The target is a ribbon-helix-helix protein CopG domain-containing protein.

Target sequence: MELLWQRPRRKTLVDWPEDVDTRLDVLVRAAAAAGEQTSRSQVLAALVTAAEVRPAVIAELLHTYRQMHADALEADNTRDDLPSVRSPGRTRAKR

Starting minibinder: SLPEEVAEEIRKIVKEMEAVIDEMEAVVHKGVGSPEYQALRQELHRLEQELVQIKREAAREYPREIEAFISQLAAGSSPLIALILYNVLAQ

This is the structural model for those sequences.
Amino acid sequence: MELLWQRPRRKTLVDWPEDVDTRLDVLVRAAAAAGEQTSRSQVLAALVTAAEVRPAVIAELLHTYRQMHADALEADNTRDDLPSVRSPGRTRAKR
Amino acid sequence: SLPEEVAEEIRKIVKEMEAVIDEMEAVVHKGVGSPEYQALRQELHRLEQELVQIKREAAREYPREIEAFISQLAAGSSPLIALILYNVLAQ
């Protein structure tokens, strides 16, 4: 039996606000706090797979997201009680 | 700690939001621009503003308690309700 995560892969480029990008890192750290070693792409794939496919729900998610205050993610994005997670093999600062 | 009356009021409003969202799903086939859908969107927004008002009033005496309560409620809610509650916390 083949599992969903084993299916053929496609790479996708995303362009989103920095605070949303930080929140994805926070979700990876939350997984680490639970003892799960994972990646940004695996967390994102799990969330997309779990999403409710109801047109009104999706429409209201988009409407609500577009109305979100700039500080809405600040509390979660500035947590210091979750473990740090770094990509293996990355040793130099980004410019 | 946060008075139970405040917590119950917040839970009641969230249940009302869930009911409005179900009604929105029943009419979304008419398009999100339809008068029926837009009326429901306005009702959802009114409920959100009611939560903002309750949060602001409670925060005067129970600032950390109301934040913790709404955050915990968001963590146990559907993604849409959670996103709305995060927006309430930001206001």
């Amino acid at each position: 039996m083949e599992l969903l995560w084993q299916r053929p892969r496609r790479k996708t480029l995303v362009d989103w606000p920095e605070d949303v990008d930080t929140r994805l890192d926070v979700l990876v750290r939350a997984a680490a706090a639970a003892g799960e070693q994972t990646s940004r792409s695996q967390v994102l794939a799990a969330l997309v797979t779990a999403a409710e496919v109801r047109p009104a729900v999706i429409a209201e998610l988009l409407h609500t997201y577009r109305q979100m205050h700039a500080d809405a993610l600040e509390a979660d994005n500035t947590r210091d009680d979750l473990p740090s997670v770094r990509s293996p093999g990355r040793t130099r600062a980004k410019r | 700690s946060l008075p139970e009356e405040v917590a119950e009021e917040i839970r009641k409003i969230v249940k009302e939001m869930e009911a409005v969202i179900d009604e929105m799903e029943a009419v979304v086939h008419k398009g999100v621009g339809s008068p029926e859908y837009q009326a429901l969107r306005q009702e959802l927004h009114r409920l959100e503003q009611e939560l903002v008002q309750i949060k602001r009033e409670a925060a005067r005496e129970y600032p950390r308690e109301i934040e913790a309560f709404i955050s915990q409620l968001a963590a146990g809610s559907s993604p849409l309700i959670a996103l709305i509650l995060y927006n309430v916390l930001a206001q």

Every structure and every verdict on binding here comes from computation, with no experimental measurement behind it.

Trial 1 makes the swap Y86→R in helix 4 of the binder, where the tyrosine lies against target R23 and hydrogen-bonds to it. The swap is predicted to be harmless but no help, so the starting design remains the parent, the best design so far. R86 forms a salt bridge with target D76 while still resting against R23. The new attraction is probably offset by the lost hydrogen bond and the neighboring positive charge.

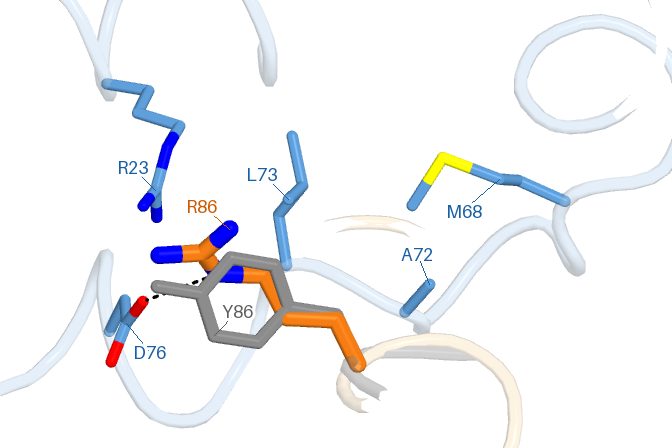
Y86→R with target R23, M68, A72, L73 and D76; the old side chain is gray, the new one orange and the target residues blue. These views use one predicted model apiece and draw its polar contacts as dashes; the discussion ignores those that don't recur across predictions.

Trial 2 replaces the same tyrosine, the partner of target R23, with leucine: Y86→L. This variant comes out ahead in the prediction and becomes the parent. L86 gives up R23 and settles against target M68. A compact nonpolar side chain beside methionine seems to suit this spot better than polar contacts, which must compete with water.

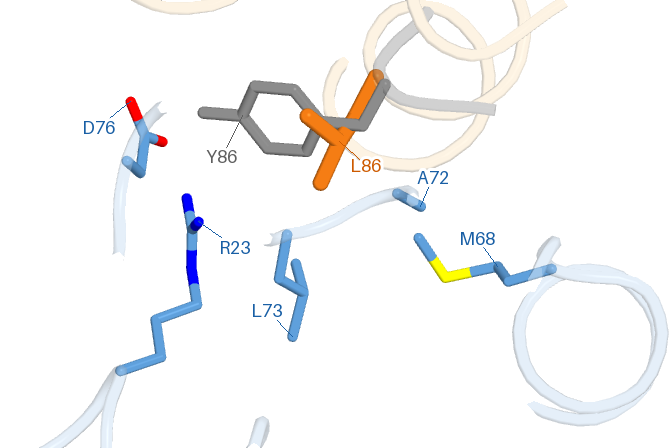
Y86→L among target R23, M68, A72, L73 and D76.

Trial 3 combines V28→M, L80→H and N87→T. In the parent, V28 on helix 1 touches target P55 and A56. On helix 4, L80 nestles among target V57, E60 and L61, and N87 meets target M68. The variant is expected to be a far weaker binder and is dropped. It cannot be placed reliably on the target, so there are no new contacts to read. A polar ring in the largely nonpolar site of L80 is a plausible cause, but the three swaps cannot be separated.

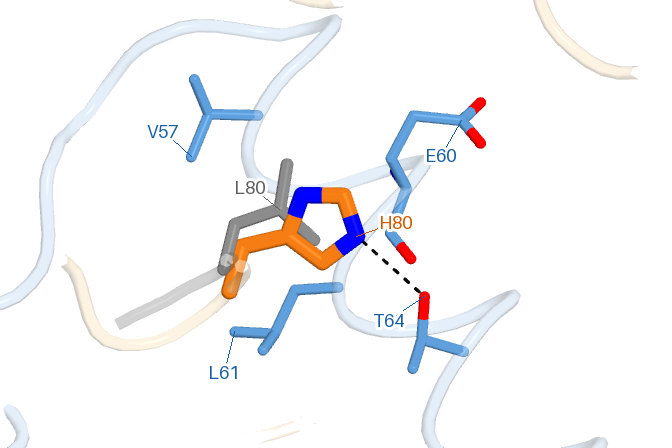
L80→H with target V57, E60, L61 and T64.

Trial 4 tests L83→Y on helix 4, where the leucine fits among target L61, T64, Y65 and M68. The swap is predicted to be harmful, and the parent stands. Y83 keeps L61 and T64 but loses Y65 and M68, and binder A90 comes away from target A72. The rigid ring may be too large for the site, nudging the end of the helix off the surface.

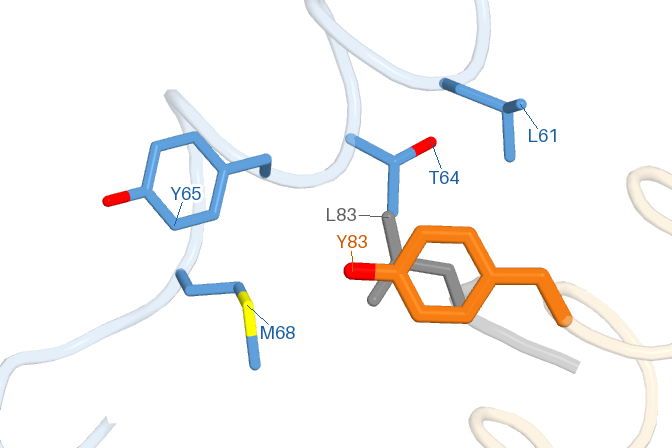
L83→Y with target L61, T64, Y65 and M68.

Trial 5 brings together L44→Q, N87→Y and A90→Y. L44, on helix 2, only grazes target E60, while N87 touches target M68 and A90 touches target A72. In the prediction the trio comes out ahead, and all three swaps pass into the new parent. Q44 has no lasting contact with the target, Y87 spans target Q67 and M68, and Y90 covers target D71 and A72. Broader packing by helix 4 could explain the gain, though this trial cannot credit any single swap.

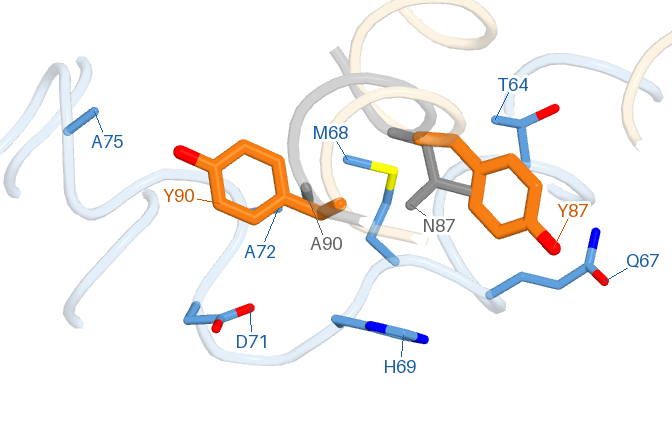
N87→Y and A90→Y with nearby target residues, including Q67, M68, D71 and A72.

Trial 6 applies L83→Y to this new parent, in which L83 still contacts target L61, T64, Y65 and M68. The prediction puts the variant far behind, and leucine stays. Y83 again holds only L61 and T64. Binder L86 and Y87 also both lose target M68, and binder Y90 loses target D71. A poor fit at position 83 appears to spread along the helix and undo its neighbors' packing.

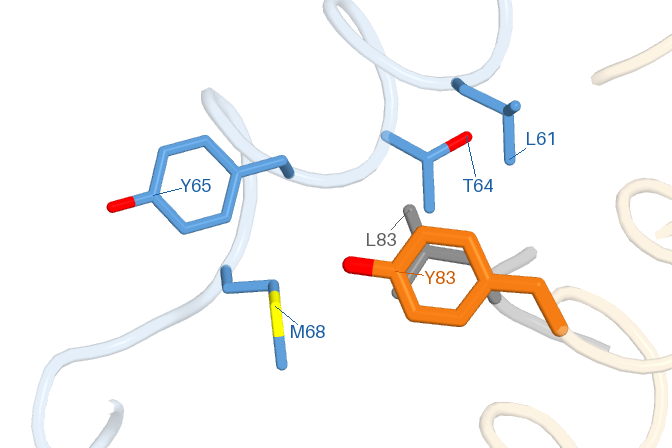
L83→Y in trial 6, with target L61, T64, Y65 and M68.

Trial 7 makes the swap L83→A, shortening the side chain that lies among target L61, T64, Y65 and M68. A weaker binder is expected, so the parent is unchanged. A83 merely brushes L61, T64 and M68, and binder Y87 loses its contact with M68. Alanine probably leaves the site underfilled. Taken with the tyrosine trials, this suggests a need for something close to leucine in both size and shape.

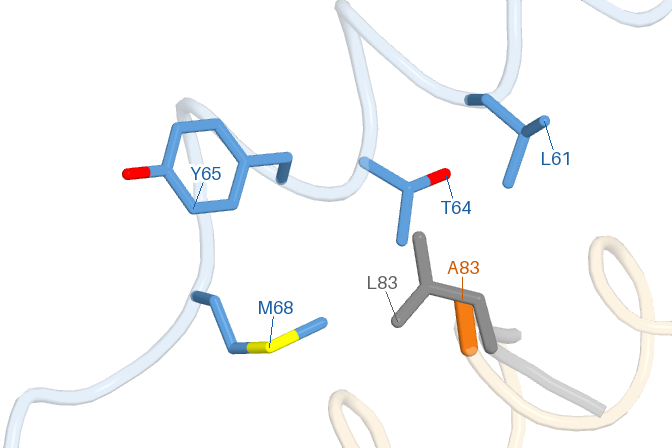
L83→A with target L61, T64, Y65 and M68.

Trial 8 joins Y37→V, L83→Y and Y90→S. Y37, on helix 2, leans on target E60 and hydrogen-bonds to it. L83 occupies its site by target L61, T64, Y65 and M68, and Y90 lies over target D71 and A72. The combination is predicted to be very harmful and is discarded. No dependable bound arrangement emerges. L83→Y alone is already a large predicted setback in this parent, so the effects of the other two swaps remain unclear.

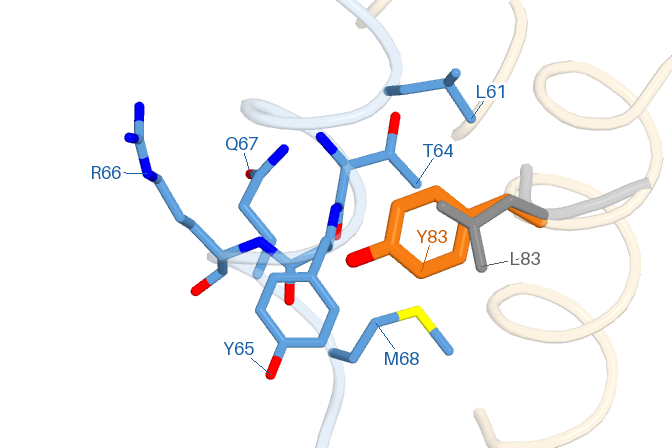
L83→Y, with the variant laid onto the parent's pose, beside target L61, T64, Y65, R66, Q67 and M68.

Trial 9 pairs I21→Y with L80→R. I21, on helix 1, makes only glancing contact with target R54 and V57, whereas L80 sits against target V57, E60 and L61. This pair comes out far behind in the prediction, and neither swap is kept. The binder's position on the target becomes uncertain. Arginine could in principle pair with E60, but burying its charge beside V57 and L61 is probably costly. The added bulk at position 21 may also contribute.

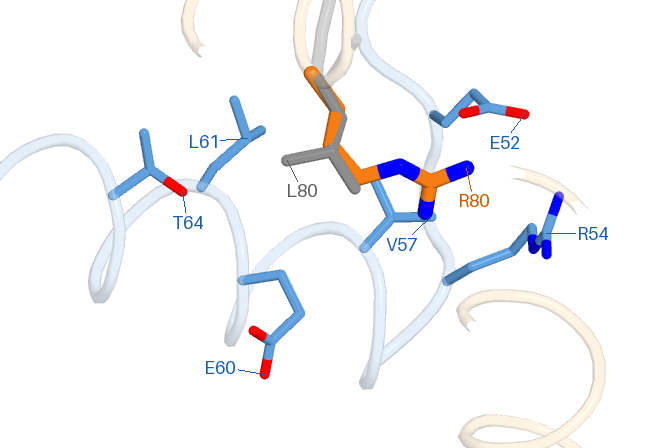
L80→R, with the variant laid onto the parent's pose, near target residues including R54, V57, E60 and L61.

Trial 10 makes L80→N alone, changing the leucine that contacts target V57, E60 and L61. The result is expected to be a much weaker binder, and the parent keeps L80. Again the complex is too uncertain for contacts to be assigned, but here a single swap is responsible. Asparagine is fairly close to leucine in size, so the likely problem is its polar amide. That reading also fits the variants carrying histidine and arginine here.

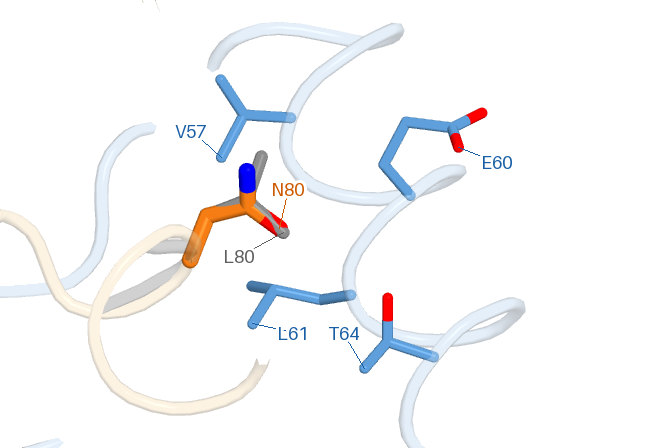
L80→N, with the variant laid onto the parent's pose, beside target V57, E60, L61 and T64.

Trial 11 introduces H45→D and E48→K on helix 2, where neither original residue touches the target consistently. Together they are predicted to be helpful, and the variant takes over as parent. D45 hydrogen-bonds to target H63, and K48 to target T64 and Q67. The gain probably comes from extending the interface onto these polar side chains, although the share due to each swap is unknown.

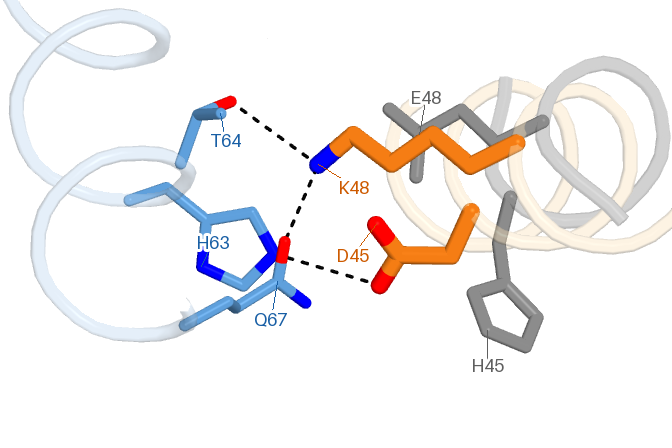
H45→D and E48→K with target H63, T64 and Q67.

Trial 12 tests M24→A on helix 1, where the methionine rests against target E60. The variant comes out about level in the prediction, and M24 is retained. A24 just skims target A56, while binder I21 now packs against E60. This neighbor may compensate for the missing methionine, which would explain why so much side chain can go with so little effect.

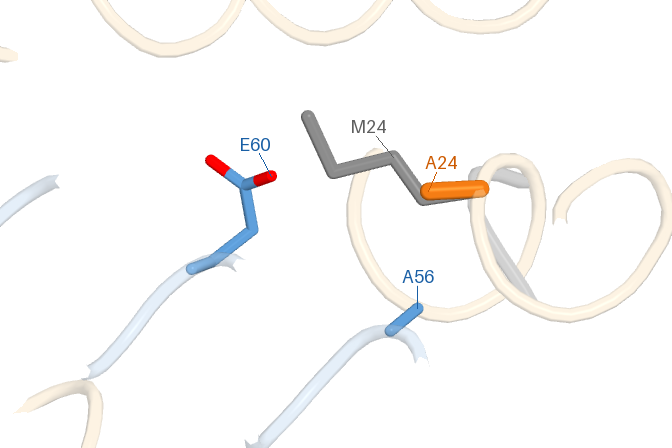
M24→A with target A56 and E60.

Trial 13 makes the swap Y87→H, replacing the ring that lies across target Q67 and M68. It is predicted to be harmless, with no advantage that would displace the parent. H87 keeps Q67 and lets go of M68. A smaller ring seems sufficient, perhaps because binder L83 and L86 already cover M68.

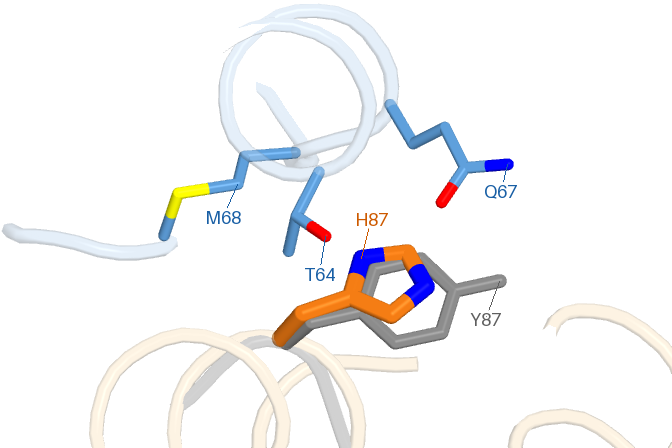
Y87→H with target T64, Q67 and M68.

Trial 14 tries V28→I at the helix 1 position that touches target P55 and A56. Binding is expected to be about as strong as before, so valine stays. I28 contacts P55 but no longer A56, and elsewhere binder Y90 picks up target A75. The site apparently tolerates a slightly larger branched side chain, with small shifts in packing that bring no net benefit.

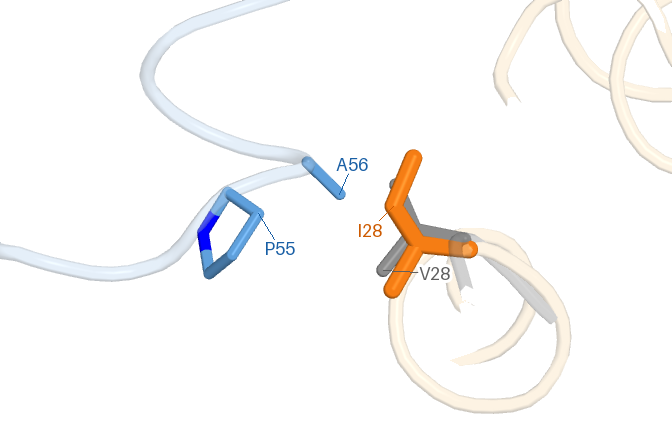
V28→I with target P55 and A56.

Trial 15 makes Y90→A, restoring the starting residue. In the current parent, the tyrosine's only steady partner is target A72. The swap is predicted to be helpful and is carried forward. A90 touches A72 as well, so the contacts do not explain the gain; possibly alanine provides the useful packing with less bulk to accommodate. This suggests that the advance in trial 5 owes more to N87→Y or L44→Q, although the parent has changed since then.

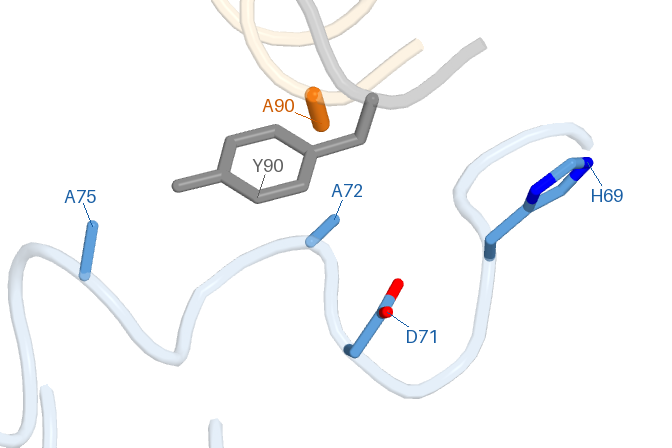
Y90→A with target H69, D71, A72 and A75.

Trial 16 tests Y87→E, where the tyrosine still lies against target Q67 and M68. The variant falls far behind in the prediction and is set aside. E87 makes only faint contact with target T64 and Q67. On helix 2, binder D45 loses the hydrogen bonds it makes in the parent to target H63 and Q67, and binder K48 loses its bond to Q67. Since histidine is tolerated here, a ring against Q67 may support this polar network in a way that a flexible, negatively charged side chain cannot.

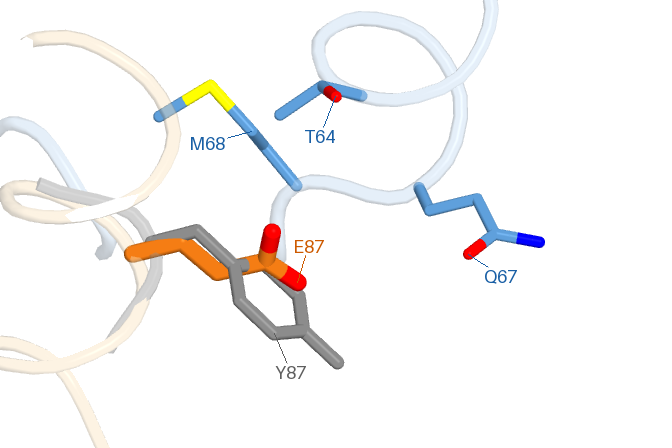
Y87→E with target T64, Q67 and M68.

The best design overall is the parent from trial 15, which is expected to be a far stronger binder than the starting design. It carries L44→Q, H45→D, E48→K, Y86→L and N87→Y, and its interface is predicted with confidence.

Final sequence: SLPEEVAEEIRKIVKEMEAVIDEMEAVVHKGVGSPEYQALRQEQDRLKQELVQIKREAAREYPREIEAFISQLAAGSSPLIALILLYVLAQ

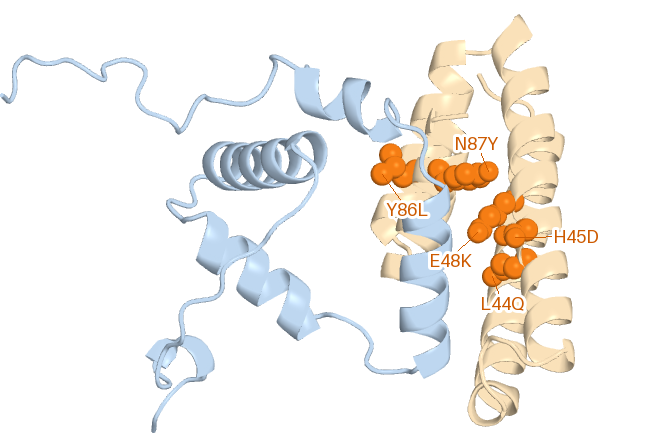
The whole final complex, with the target in pale blue, the binder in pale orange and the side chains that differ from the start as orange spheres.

Against this target, the predictions favor a row of leucines on binder helix 4. L80 sits against target V57, E60 and L61, L83 fits among target L61, T64, Y65 and M68, and L86 adds further packing on M68. Position 87 does well with a ring, tyrosine or histidine, against target Q67. At position 90, a small alanine beside target A72 is preferred to tyrosine.

From helix 2, the predictions favor polar partners. Binder D45 and K48, tested only together, hydrogen-bond to the patch formed by target H63, T64 and Q67. Binder Y37 and R41 engage target E60 through a hydrogen bond and a salt bridge, though neither is tested alone. On helix 1, the untested D22 forms a salt bridge with target R54, and E25, also untested, bonds to the backbone of target A56. Binder positions 24 and 28 have some latitude, accepting alanine and isoleucine respectively.

The swaps to avoid, by these predictions, are a polar side chain at binder position 80, one much larger or smaller than leucine at 83, and glutamate at 87.